# An antibody Fv modelled against a DUF3006 protein

The starting design was an antibody Fv for which no reliable position on the target could be computed. That target was a DUF3006 domain-containing protein from Chitinophaga, possibly one domain of it. Nothing was measured: every structure and effect described here came from structure prediction.

Target: MEQFTLDFDLDGKGYIVVVTPQTMPDGTIYNARLEDLDIRFLPAEDGSLLPVSTTGADPRLLNAIATRILERVNAKNRGKDMGSIP

Starting design: VH: EVQLVESGGGVVQPGGSLRLSCAASGFLSRDNRVHWVRQAPGKGLEWVSVISGRGTLKYYADSVKGRFSISRDDSKNSLYLQMNSLRTEDTALYYCAKEALFYDGGVRYPLEVMDVWGQGTTVTVSS VL: QSVLTQPPSASGTPGQRVTISCSGSSSNIGSSYVNWYQQLPGTAPKLLIYSNNKRPSGVPDRFSGSKSGTSASLAISGLQSEDEADYYCAAMDNSMRWVFGGGTKLTVL

Structure prediction before any mutation:
Amino acid sequence: MEQFTLDFDLDGKGYIVVVTPQTMPDGTIYNARLEDLDIRFLPAEDGSLLPVSTTGADPRLLNAIATRILERVNAKNRGKDMGSIP
Amino acid sequence: EVQLVESGGGVVQPGGSLRLSCAASGFLSRDNRVHWVRQAPGKGLEWVSVISGRGTLKYYADSVKGRFSISRDDSKNSLYLQMNSLRTEDTALYYCAKEALFYDGGVRYPLEVMDVWGQGTTVTVSS
Amino acid sequence: QSVLTQPPSASGTPGQRVTISCSGSSSNIGSSYVNWYQQLPGTAPKLLIYSNNKRPSGVPDRFSGSKSGTSASLAISGLQSEDEADYYCAAMDNSMRWVFGGGTKLTVL
């Protein structure tokens, strides 16, 4: 899966996050880059994503990113066509 | 109809300044990333700059960083490129271009591709 | 020097299939979607292919794109005289910058 961009608001502040998937034998790791943070998300057995390297990061932001990564991945896995340009 | 119209090109001497404008219609520039791309006479496309839809993030090519500044005015649905300390190698046709955006479930997914281009405005830097 | 490498020219006769290569690196094509733009003489670029292999509405299915590793390819089947244009590959890199190929001038003989 190619890298993708998340664009969302949290508490009235806009975030642009570039997510780079890294396929490993035991699952896919998602590397999230923000302007002032680099966050690695590891797959958990329950299907959630666990953030690491999170010193000083707002837990609500971490959860918002993890949720949107999973939503994007699940949409692709269902064969949903991302970005039909008319 | 989605359209972008550039203006503000002209002839300037090296070291001079120009401000280019990009008027958007048929979409909200506030929701979309918008790019500047230039093309020197007889040459290929060169990416110059991008501004995020919220205007909080701006990125520049190394060749223009520190000299060019991208901005937006939401009340006019317009974007600008302020070009300072111009050099002869900045001579080009300057396009603005909209990045494609996909909506799903209330989430915006930028597609990292420029789907609508203006016709360009010419900048000539010459003594 | 463009970041993505394309042949400077390509040619074919009407009805033939022509391919245009685009070579990059792990920091761009290897991790990002590849897009293709067509530029007819004297006009602005037009989006031809996005997300490696998808066509916008209005682009004929004789245009196709593919990606493998750090390289991409544009194929044009059933070549027509109106396909004479410059073709550019493009991708976002891992630093929020967009990079273009140097362009390929396609001549229809």
């Amino acid at each position: 899966m190619e890298q993708f961009t998340l664009d969302f608001d949290l508490d009235g502040k806009g975030y642009i996050v570039v997510v780079t998937p890294q396929t490993m034998p035991d699952g896919t790791i998602y590397n999230a880059r923000l302007e002032d943070l680099d966050i690695r998300f590891l797959p958990a057995e329950d299907g959630s994503l666990l953030p690491v390297s999170t010193t000083g990061a707002d837990p609500r932001l971490l959860n918002a990113i993890a949720t949107r990564i999973l939503e994007r991945v699940n949409a692709k896995n269902r064969g949903k066509d991302m970005g039909s340009i008319p | 109809e989605v359209q972008l119209v550039e203006s503000g090109g002209g002839v300037v001497q090296p070291g001079g300044s120009l401000r280019l404008s990009c008027a958007a219609s048929g979409f909200l520039s506030r929701d979309n990333r918008v790019h500047w791309v230039r093309q020197a006479p007889g040459k290929g496309l060169e990416w110059v700059s991008v501004i995020s839809g919220r205007g909080t993030l701006k990125y520049y090519a190394d060749s223009v960083k520190g000299r060019f500044s991208i901005s937006r005015d939401d009340s006019k649905n317009s974007l600008y490129l302020q070009m300072n300390s111009l050099r002869t190698e900045d001579t080009a046709l300057y396009y603005c271009a909209k990045e494609a955006l996909f909506y799903d479930g209330g989430v915006r997914y930028p597609l990292e591709v420029m789907d609508v281009w203006g016709q360009g405005t010419t900048v000539t830097v010459s003594s | 020097q463009s970041v993505l490498t394309q042949p400077p020219s390509a040619s074919g006769t009407p009805g033939q299939r022509v391919t245009i290569s685009c070579s990059g690196s792990s920091s761009n094509i290897g991790s990002s979607y590849v897009n293709w733009y067509q530029q007819l003489p004297g006009t602005a670029p037009k989006l031809l292919i996005y997300s490696n292999n998808k066509r916008p509405s209005g682009v004929p299915d004789r245009f196709s794109g593919s990606k493998s590793g750090t390289s991409a390819s544009l194929a044009i089947s059933g070549l027509q005289s109106e396909d004479e244009a410059d073709y550019y590959c493009a991708a976002m890199d891992n630093s929020m910058r967009w990079v273009f190929g140097g362009g390929t001038k396609l001549t229809v003989l």

Heavy- and light-chain residues carry the prefixes H: and L:, and target residues carry none. Numbering runs sequentially along each chain, without an antibody numbering scheme. Each variant was made from, and compared with, the best design so far, called the template.

## CDR-H3 and the light-chain loops

The first variant combined H:F102M in CDR-H3 with L:Y33F in CDR-L1, neither residue having assignable contacts. When assessed, it was predicted to underperform the template. It too lacked a reliable pose, so no structural explanation was available.

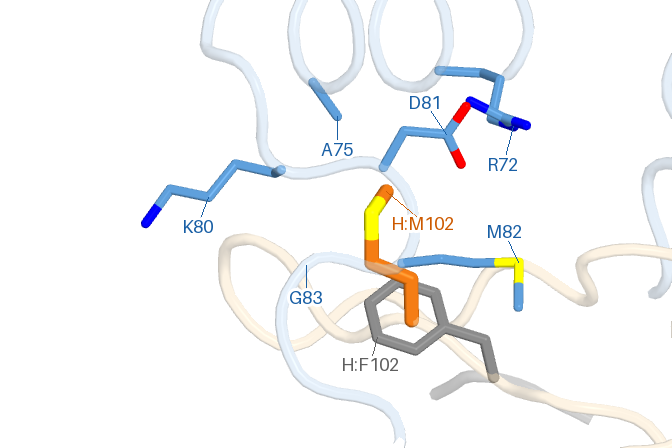
H:F102M with target R72, A75 and K80 to G83; in close-ups the old side chain is gray, the new one orange and the target blue. Here and below, any dashes link polar atoms that lie close in one sampled model; the text goes by what most predictions agree on, which may be fewer bonds.

H:D104Y and H:V107R replaced two other CDR-H3 residues with no known contacts. Applied to the template, the pair strongly favored predicted binding and was carried forward. A defined pose emerged in which both lay on the target's helix: H:Y104 rested against E71 and A75, while H:R107 formed a salt bridge with E71 and lay against R68 despite their like charges. Removing an acid and adding a base plausibly suited the surroundings of E71, although the two contributions could not be separated here.

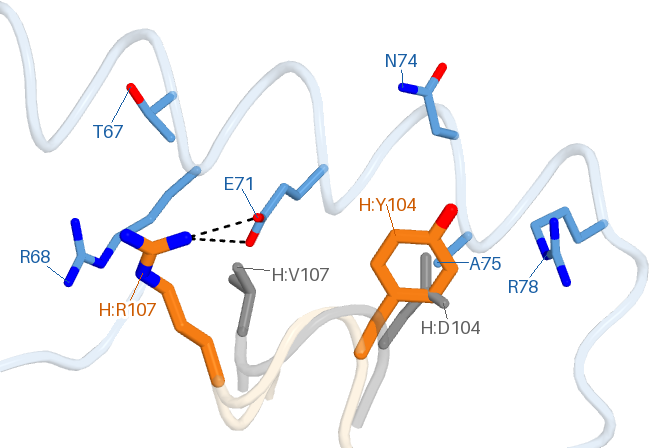
H:D104Y and H:V107R with target R68, E71, N74 and A75, the earlier binder superposed on the variant's pose.

H:E112D was paired with L:S57K. H:E112 had touched F4 and T5 in the target's first strand, hydrogen-bonding to both the side chain and backbone of T5, whereas L:S57 had no stable contact. With both substitutions, recognition was expected to improve, and this variant became the template. H:D112 kept the bonds to T5 but left F4, and L:K57 grazed I85 and P86 in the target's C-terminal tail. Elsewhere, H:Y104 gained a hydrogen bond to N74 and contact with K80, and H:P110 met T5. The shorter acid may have seated the loop more closely, but the lysine could also have been responsible.

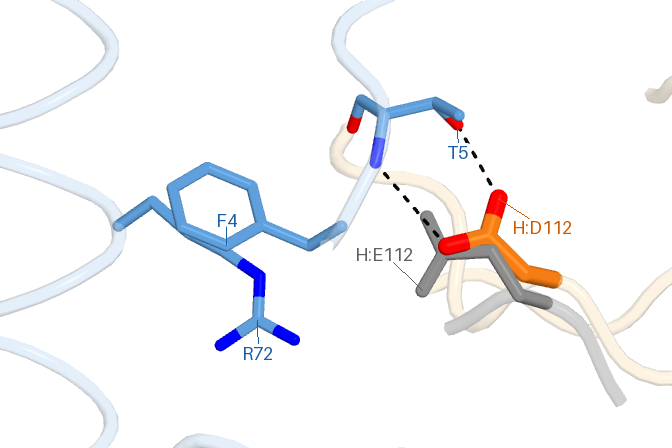
H:E112D with target F4, T5 and R72.

## Around the target's first strand and helix

H:Y109E replaced a tyrosine that lay against strand residue L6 and helix residues R68, E71 and R72, with a hydrogen bond to E71. In the model, the variant behaved as a severely compromised binder. The glutamate only brushed L6, D7 and R68. H:R108 lost its salt bridge and backbone hydrogen bond to D7, and H:Y104 its bond to N74. Despite the nearby arginines, the site apparently needed a ring spanning strand and helix, and an acid may have been repelled by D7 and E71.

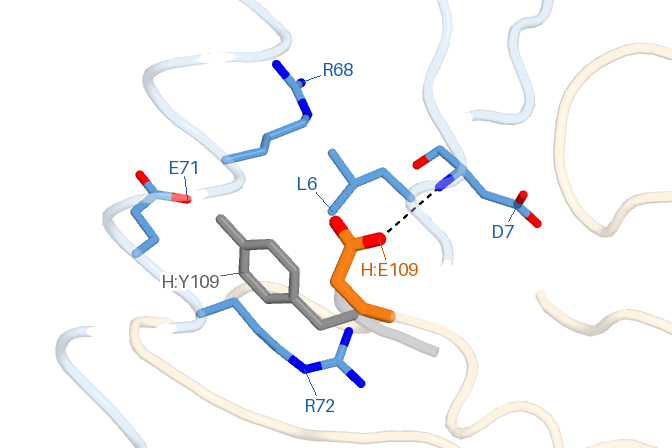
H:Y109E with target L6, D7, R68, E71 and R72.

L:S32F replaced a CDR-L1 serine hydrogen-bonded to Q3. Next to the template, this variant was predicted to bind worse. The ring lay against Q3 and V18, but the hydrogen bond was gone, as was the contact of L:M96 with V18. Added bulk probably displaced a neighbor while sacrificing a useful polar interaction.

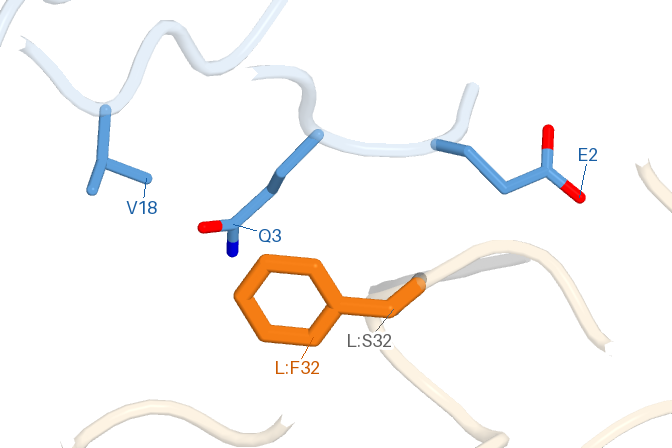
L:S32F with target E2, Q3 and V18.

H:L111V shortened a leucine in light contact with R72 and tail residues D81, G83 and I85. The computed effect on binding was strongly detrimental. Valine met only M82, H:F102 left G83, and H:R108 again lost its hold on D7. These scattered losses suggested that the leucine helped position the loop against the tail.

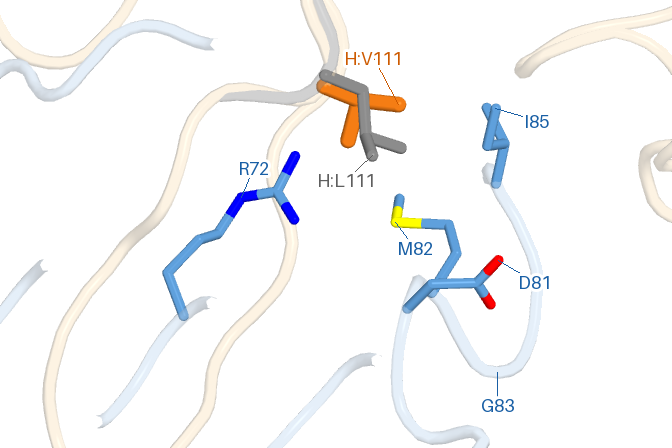
H:L111V with target R72, D81, M82, G83 and I85.

H:Y109W revisited the tyrosine between strand and helix, together with H:D115L at an aspartate touching I85. On assessment, the variant was predicted to fall far short of the template. Tryptophan kept all four of the tyrosine's neighbors but not the bond to E71, and the leucine reached I85 and P86. H:R107 no longer lay against R68, and H:R108 released D7. Both replacements of H:Y109 had thus lost the E71 bond, suggesting a role for the hydroxyl, though H:D115L might have shared the blame here.

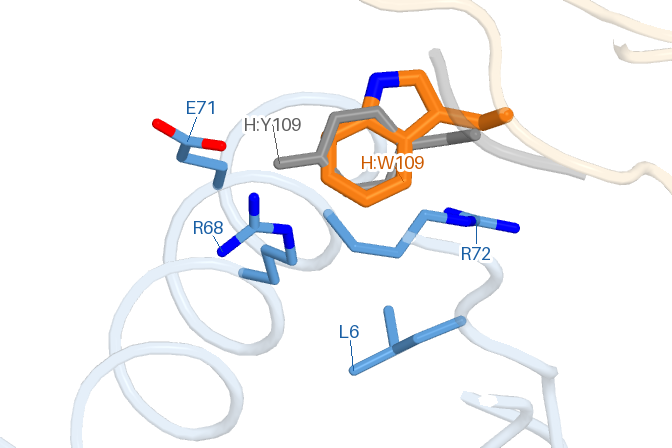
H:Y109W with target L6, R68, E71 and R72.

## The strand face

H:L57K altered a CDR-H2 leucine resting on Y15 and I16. Introduced into the template, it favored modelled binding and was retained. Lysine gave up Y15 but kept I16 and added a salt bridge to E35. Its methylene groups presumably supplied the nonpolar contact while its amine reached the acidic loop residue.

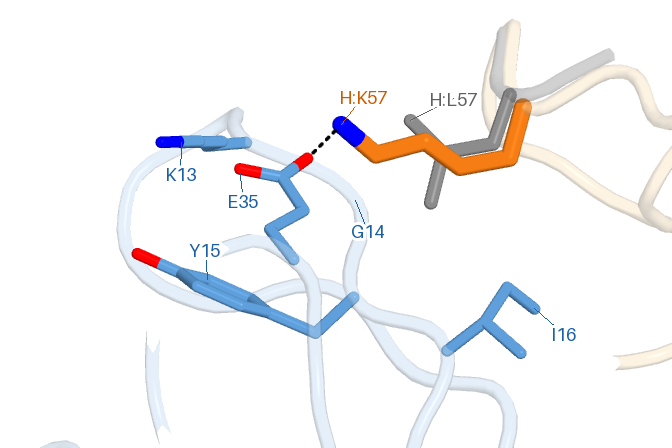
H:L57K with target Y15, I16 and E35.

H:R33Y and H:G53L were made together. H:R33, in CDR-H1, had a hydrogen bond to T5 and a salt bridge to D7, and the backbone of H:G53 also bonded to D7. Recognition was expected to deteriorate sharply with these substitutions. The variant could not be placed reliably on the target. Loss of the charge pair, crowding at the former glycine, or both could have been the cause.

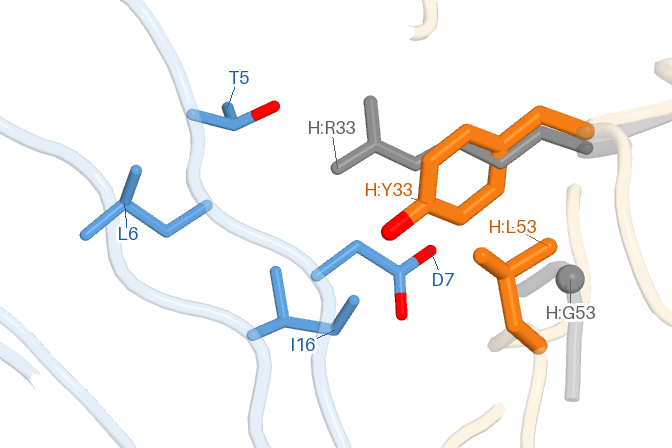
H:R33Y and H:G53L with target T5, L6, D7 and I16, the variant superposed on the template's pose.

H:P110W was combined with L:S31D. The proline had lain against T5 and D7, and the serine against Q3, with a hydrogen bond between their backbones. This variant was modelled as a greatly impaired binder, again without a dependable pose. Tryptophan may have been too large for the proline's place, or the aspartate too close to the acidic E2; neither was tested alone.

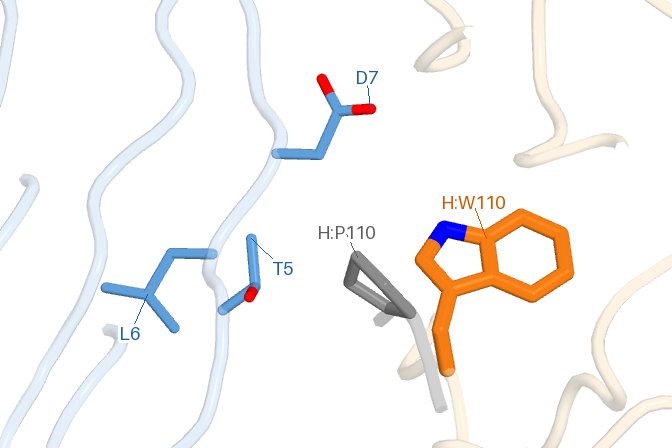
H:P110W with target T5, L6 and D7.

## The C-terminal tail and its surroundings

H:F102R replaced a ring that now lay against R72, A75 and D81, where the helix met the tail. Compared with the template, the variant was predicted to bind far worse. No trustworthy pose remained. Arginine could in principle have paired with D81, but would also have approached R72. Together with the earlier, paired methionine substitution, this suggested a preference for an aromatic ring over a flexible chain.

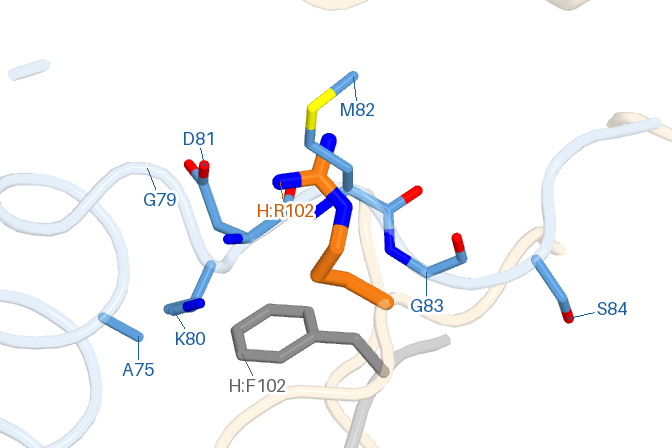
H:F102R with target A75 and G79 to S84, the variant superposed on the template's pose.

H:V113Y enlarged a valine that just reached I85. Its predicted effect on binding was highly unfavorable. Tyrosine only skimmed M82, while contacts were lost between H:A100 and I85, H:F102 and R72, and H:S52 and I16. The ring probably did not fit and shifted the surrounding interface.

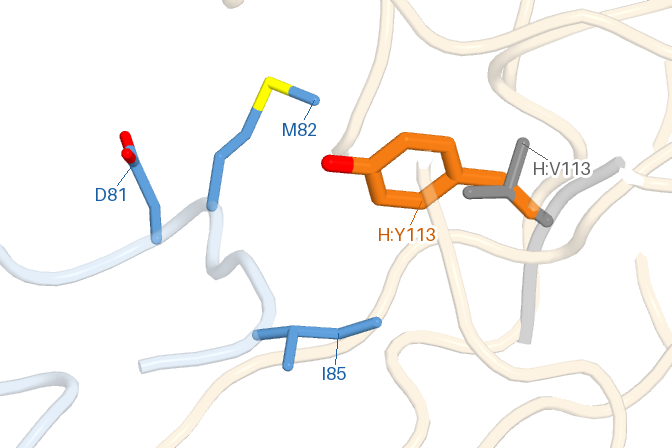
H:V113Y with target D81, M82 and I85.

H:R33F removed the arginine bonded to T5 and D7, while L:Y33P replaced a tyrosine resting on E2. Assessed together, they were predicted to perform far below the template. Phenylalanine lay against D7 and I16 without polar bonds, and proline still touched E2, but H:Y59 left I16 and H:Y104 left K80 and lost its bond to N74. Both aromatic replacements of H:R33 were consistent with D7 needing a cationic partner, although each came with a second substitution.

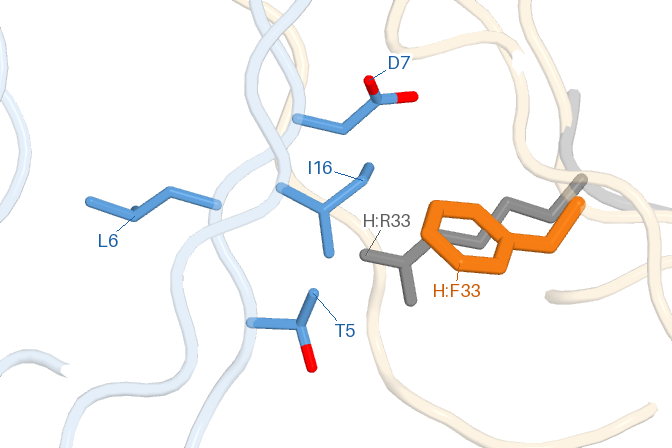
H:R33F with target T5, L6, D7 and I16.

L:Y50R changed a framework tyrosine in contact with I85. Applied to the template, it strongly disfavored computed binding. The pose became uncertain, plausibly because a charged side chain made a poor replacement for an aromatic surface against isoleucine.

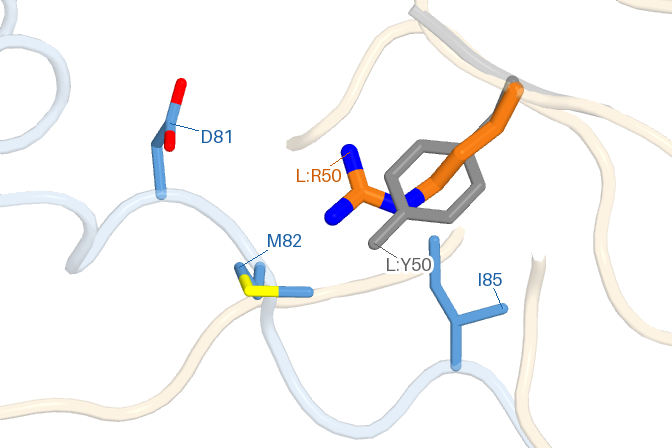
L:Y50R with target D81, M82 and I85, the variant superposed on the template's pose.

H:L101I moved the branch point of a leucine that lightly touched G83 and S84. Recognition was expected to decline with this substitution. Isoleucine made no persistent target contact, and the salt bridge between L:K54 and D81 disappeared, although L:N94 gained a hydrogen bond to Q3. Branching nearer the backbone may have altered how the tail lay, but the contacts gave only a partial explanation.

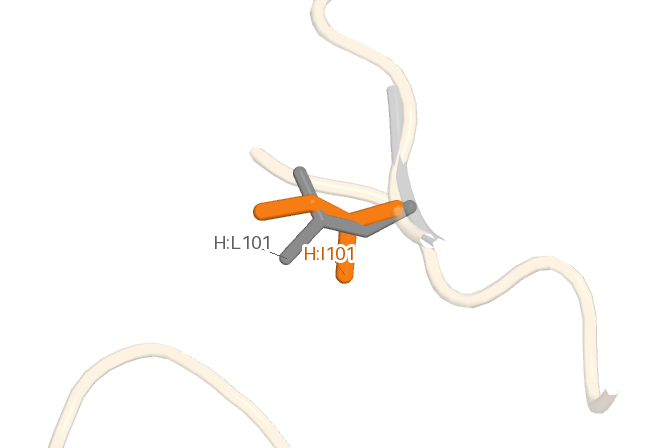
H:L101I, with no target residue near enough to be drawn.

## Across the strands, helix and tail

H:S52A removed the hydroxyl from a CDR-H2 serine lying against I16. The variant behaved in the model as a binder roughly equivalent to the template, which was kept. Alanine faintly touched D7 and I16, and H:Y59 lost contact with I16. The serine had made no hydrogen bond to the target, which probably explained the tolerance.

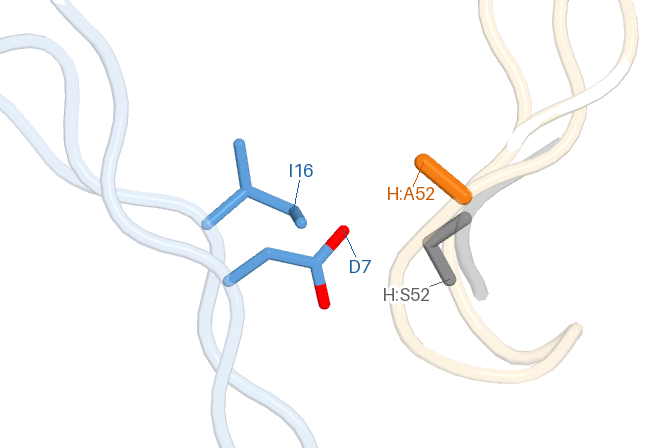
H:S52A with target D7 and I16.

H:Y104D restored the starting aspartate in place of a tyrosine that contacted E71, N74, A75 and K80 and hydrogen-bonded to N74. Beside the template, this variant was predicted to bind much more poorly. The aspartate made none of those interactions and brought its negative charge close to E71. Because H:R107 was still present, the reversion isolated the value of tyrosine over aspartate, probably a combination of added packing and relieved repulsion.

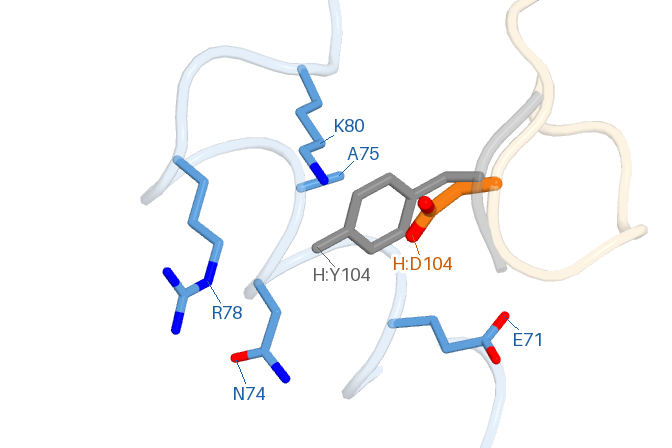
H:Y104D with target E71, N74, A75, R78 and K80.

H:L111F enlarged the leucine loosely surrounded by R72, D81, M82, G83 and I85. The modelled effect on binding was severely detrimental. Like valine, phenylalanine contacted only M82. H:A100 lost I85, and both H:F102 and L:K54 lost D81. Since smaller and larger hydrophobic residues both fared badly, leucine's particular shape appeared to matter.

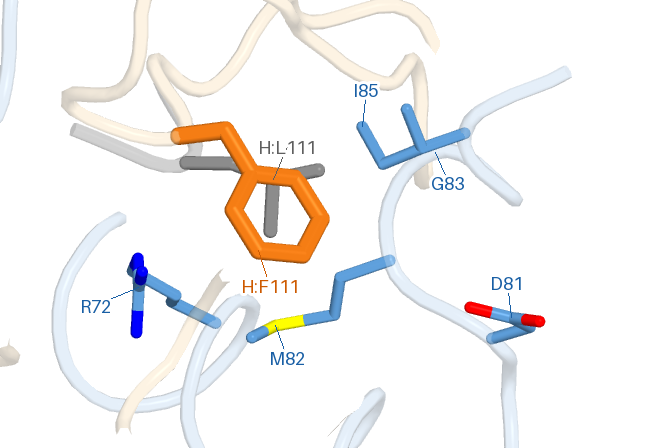
H:L111F with target R72, D81, M82, G83 and I85.

## The complete interface

The best design overall carried H:L57K, H:D104Y, H:V107R, H:E112D and L:S57K. It was predicted to bind far better than the starting design, and its interface was modelled with confidence.

Final design: VH: EVQLVESGGGVVQPGGSLRLSCAASGFLSRDNRVHWVRQAPGKGLEWVSVISGRGTKKYYADSVKGRFSISRDDSKNSLYLQMNSLRTEDTALYYCAKEALFYYGGRRYPLDVMDVWGQGTTVTVSS VL: QSVLTQPPSASGTPGQRVTISCSGSSSNIGSSYVNWYQQLPGTAPKLLIYSNNKRPKGVPDRFSGSKSGTSASLAISGLQSEDEADYYCAAMDNSMRWVFGGGTKLTVL

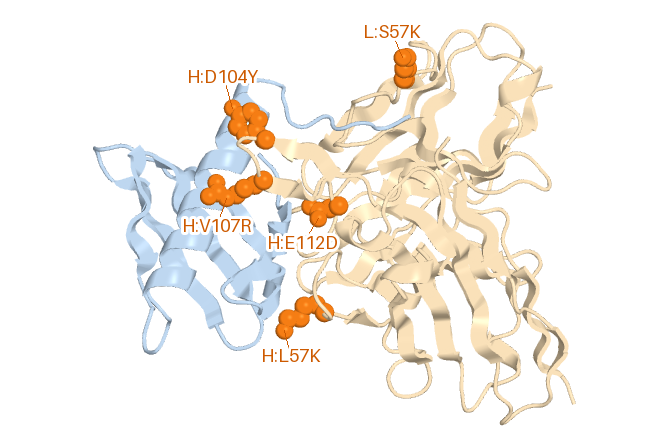
The whole final complex, with the target pale blue, the binder pale orange and side chains that differ from the start as orange spheres.

On the target's helix, the predictions favored aromatic rings: phenylalanine at H:102 and tyrosines at H:104 and H:109, which also hydrogen-bonded to N74 and E71 respectively. H:R107 paired with E71, though it was never tested alone. On the strand face, they favored charged and polar partners, with H:R33 and H:R108 at D7, H:D112 at T5, a small hydrogen-bonding residue at L:32 for Q3, and lysine at H:57 spanning I16 and E35. Either serine or alanine served at H:52. Along the tail, they favored L:Y50 against I85 and the retention of H:L101, H:L111 and H:V113, whose light contacts understated their apparent importance.

The predictions argued against acids near E71, arginine in place of the rings at H:102 and L:50, extra bulk at L:32 or H:113, and reshaping either of those CDR-H3 leucines. Less certainly, they also argued against trading away the positive charge of H:R33 beside D7.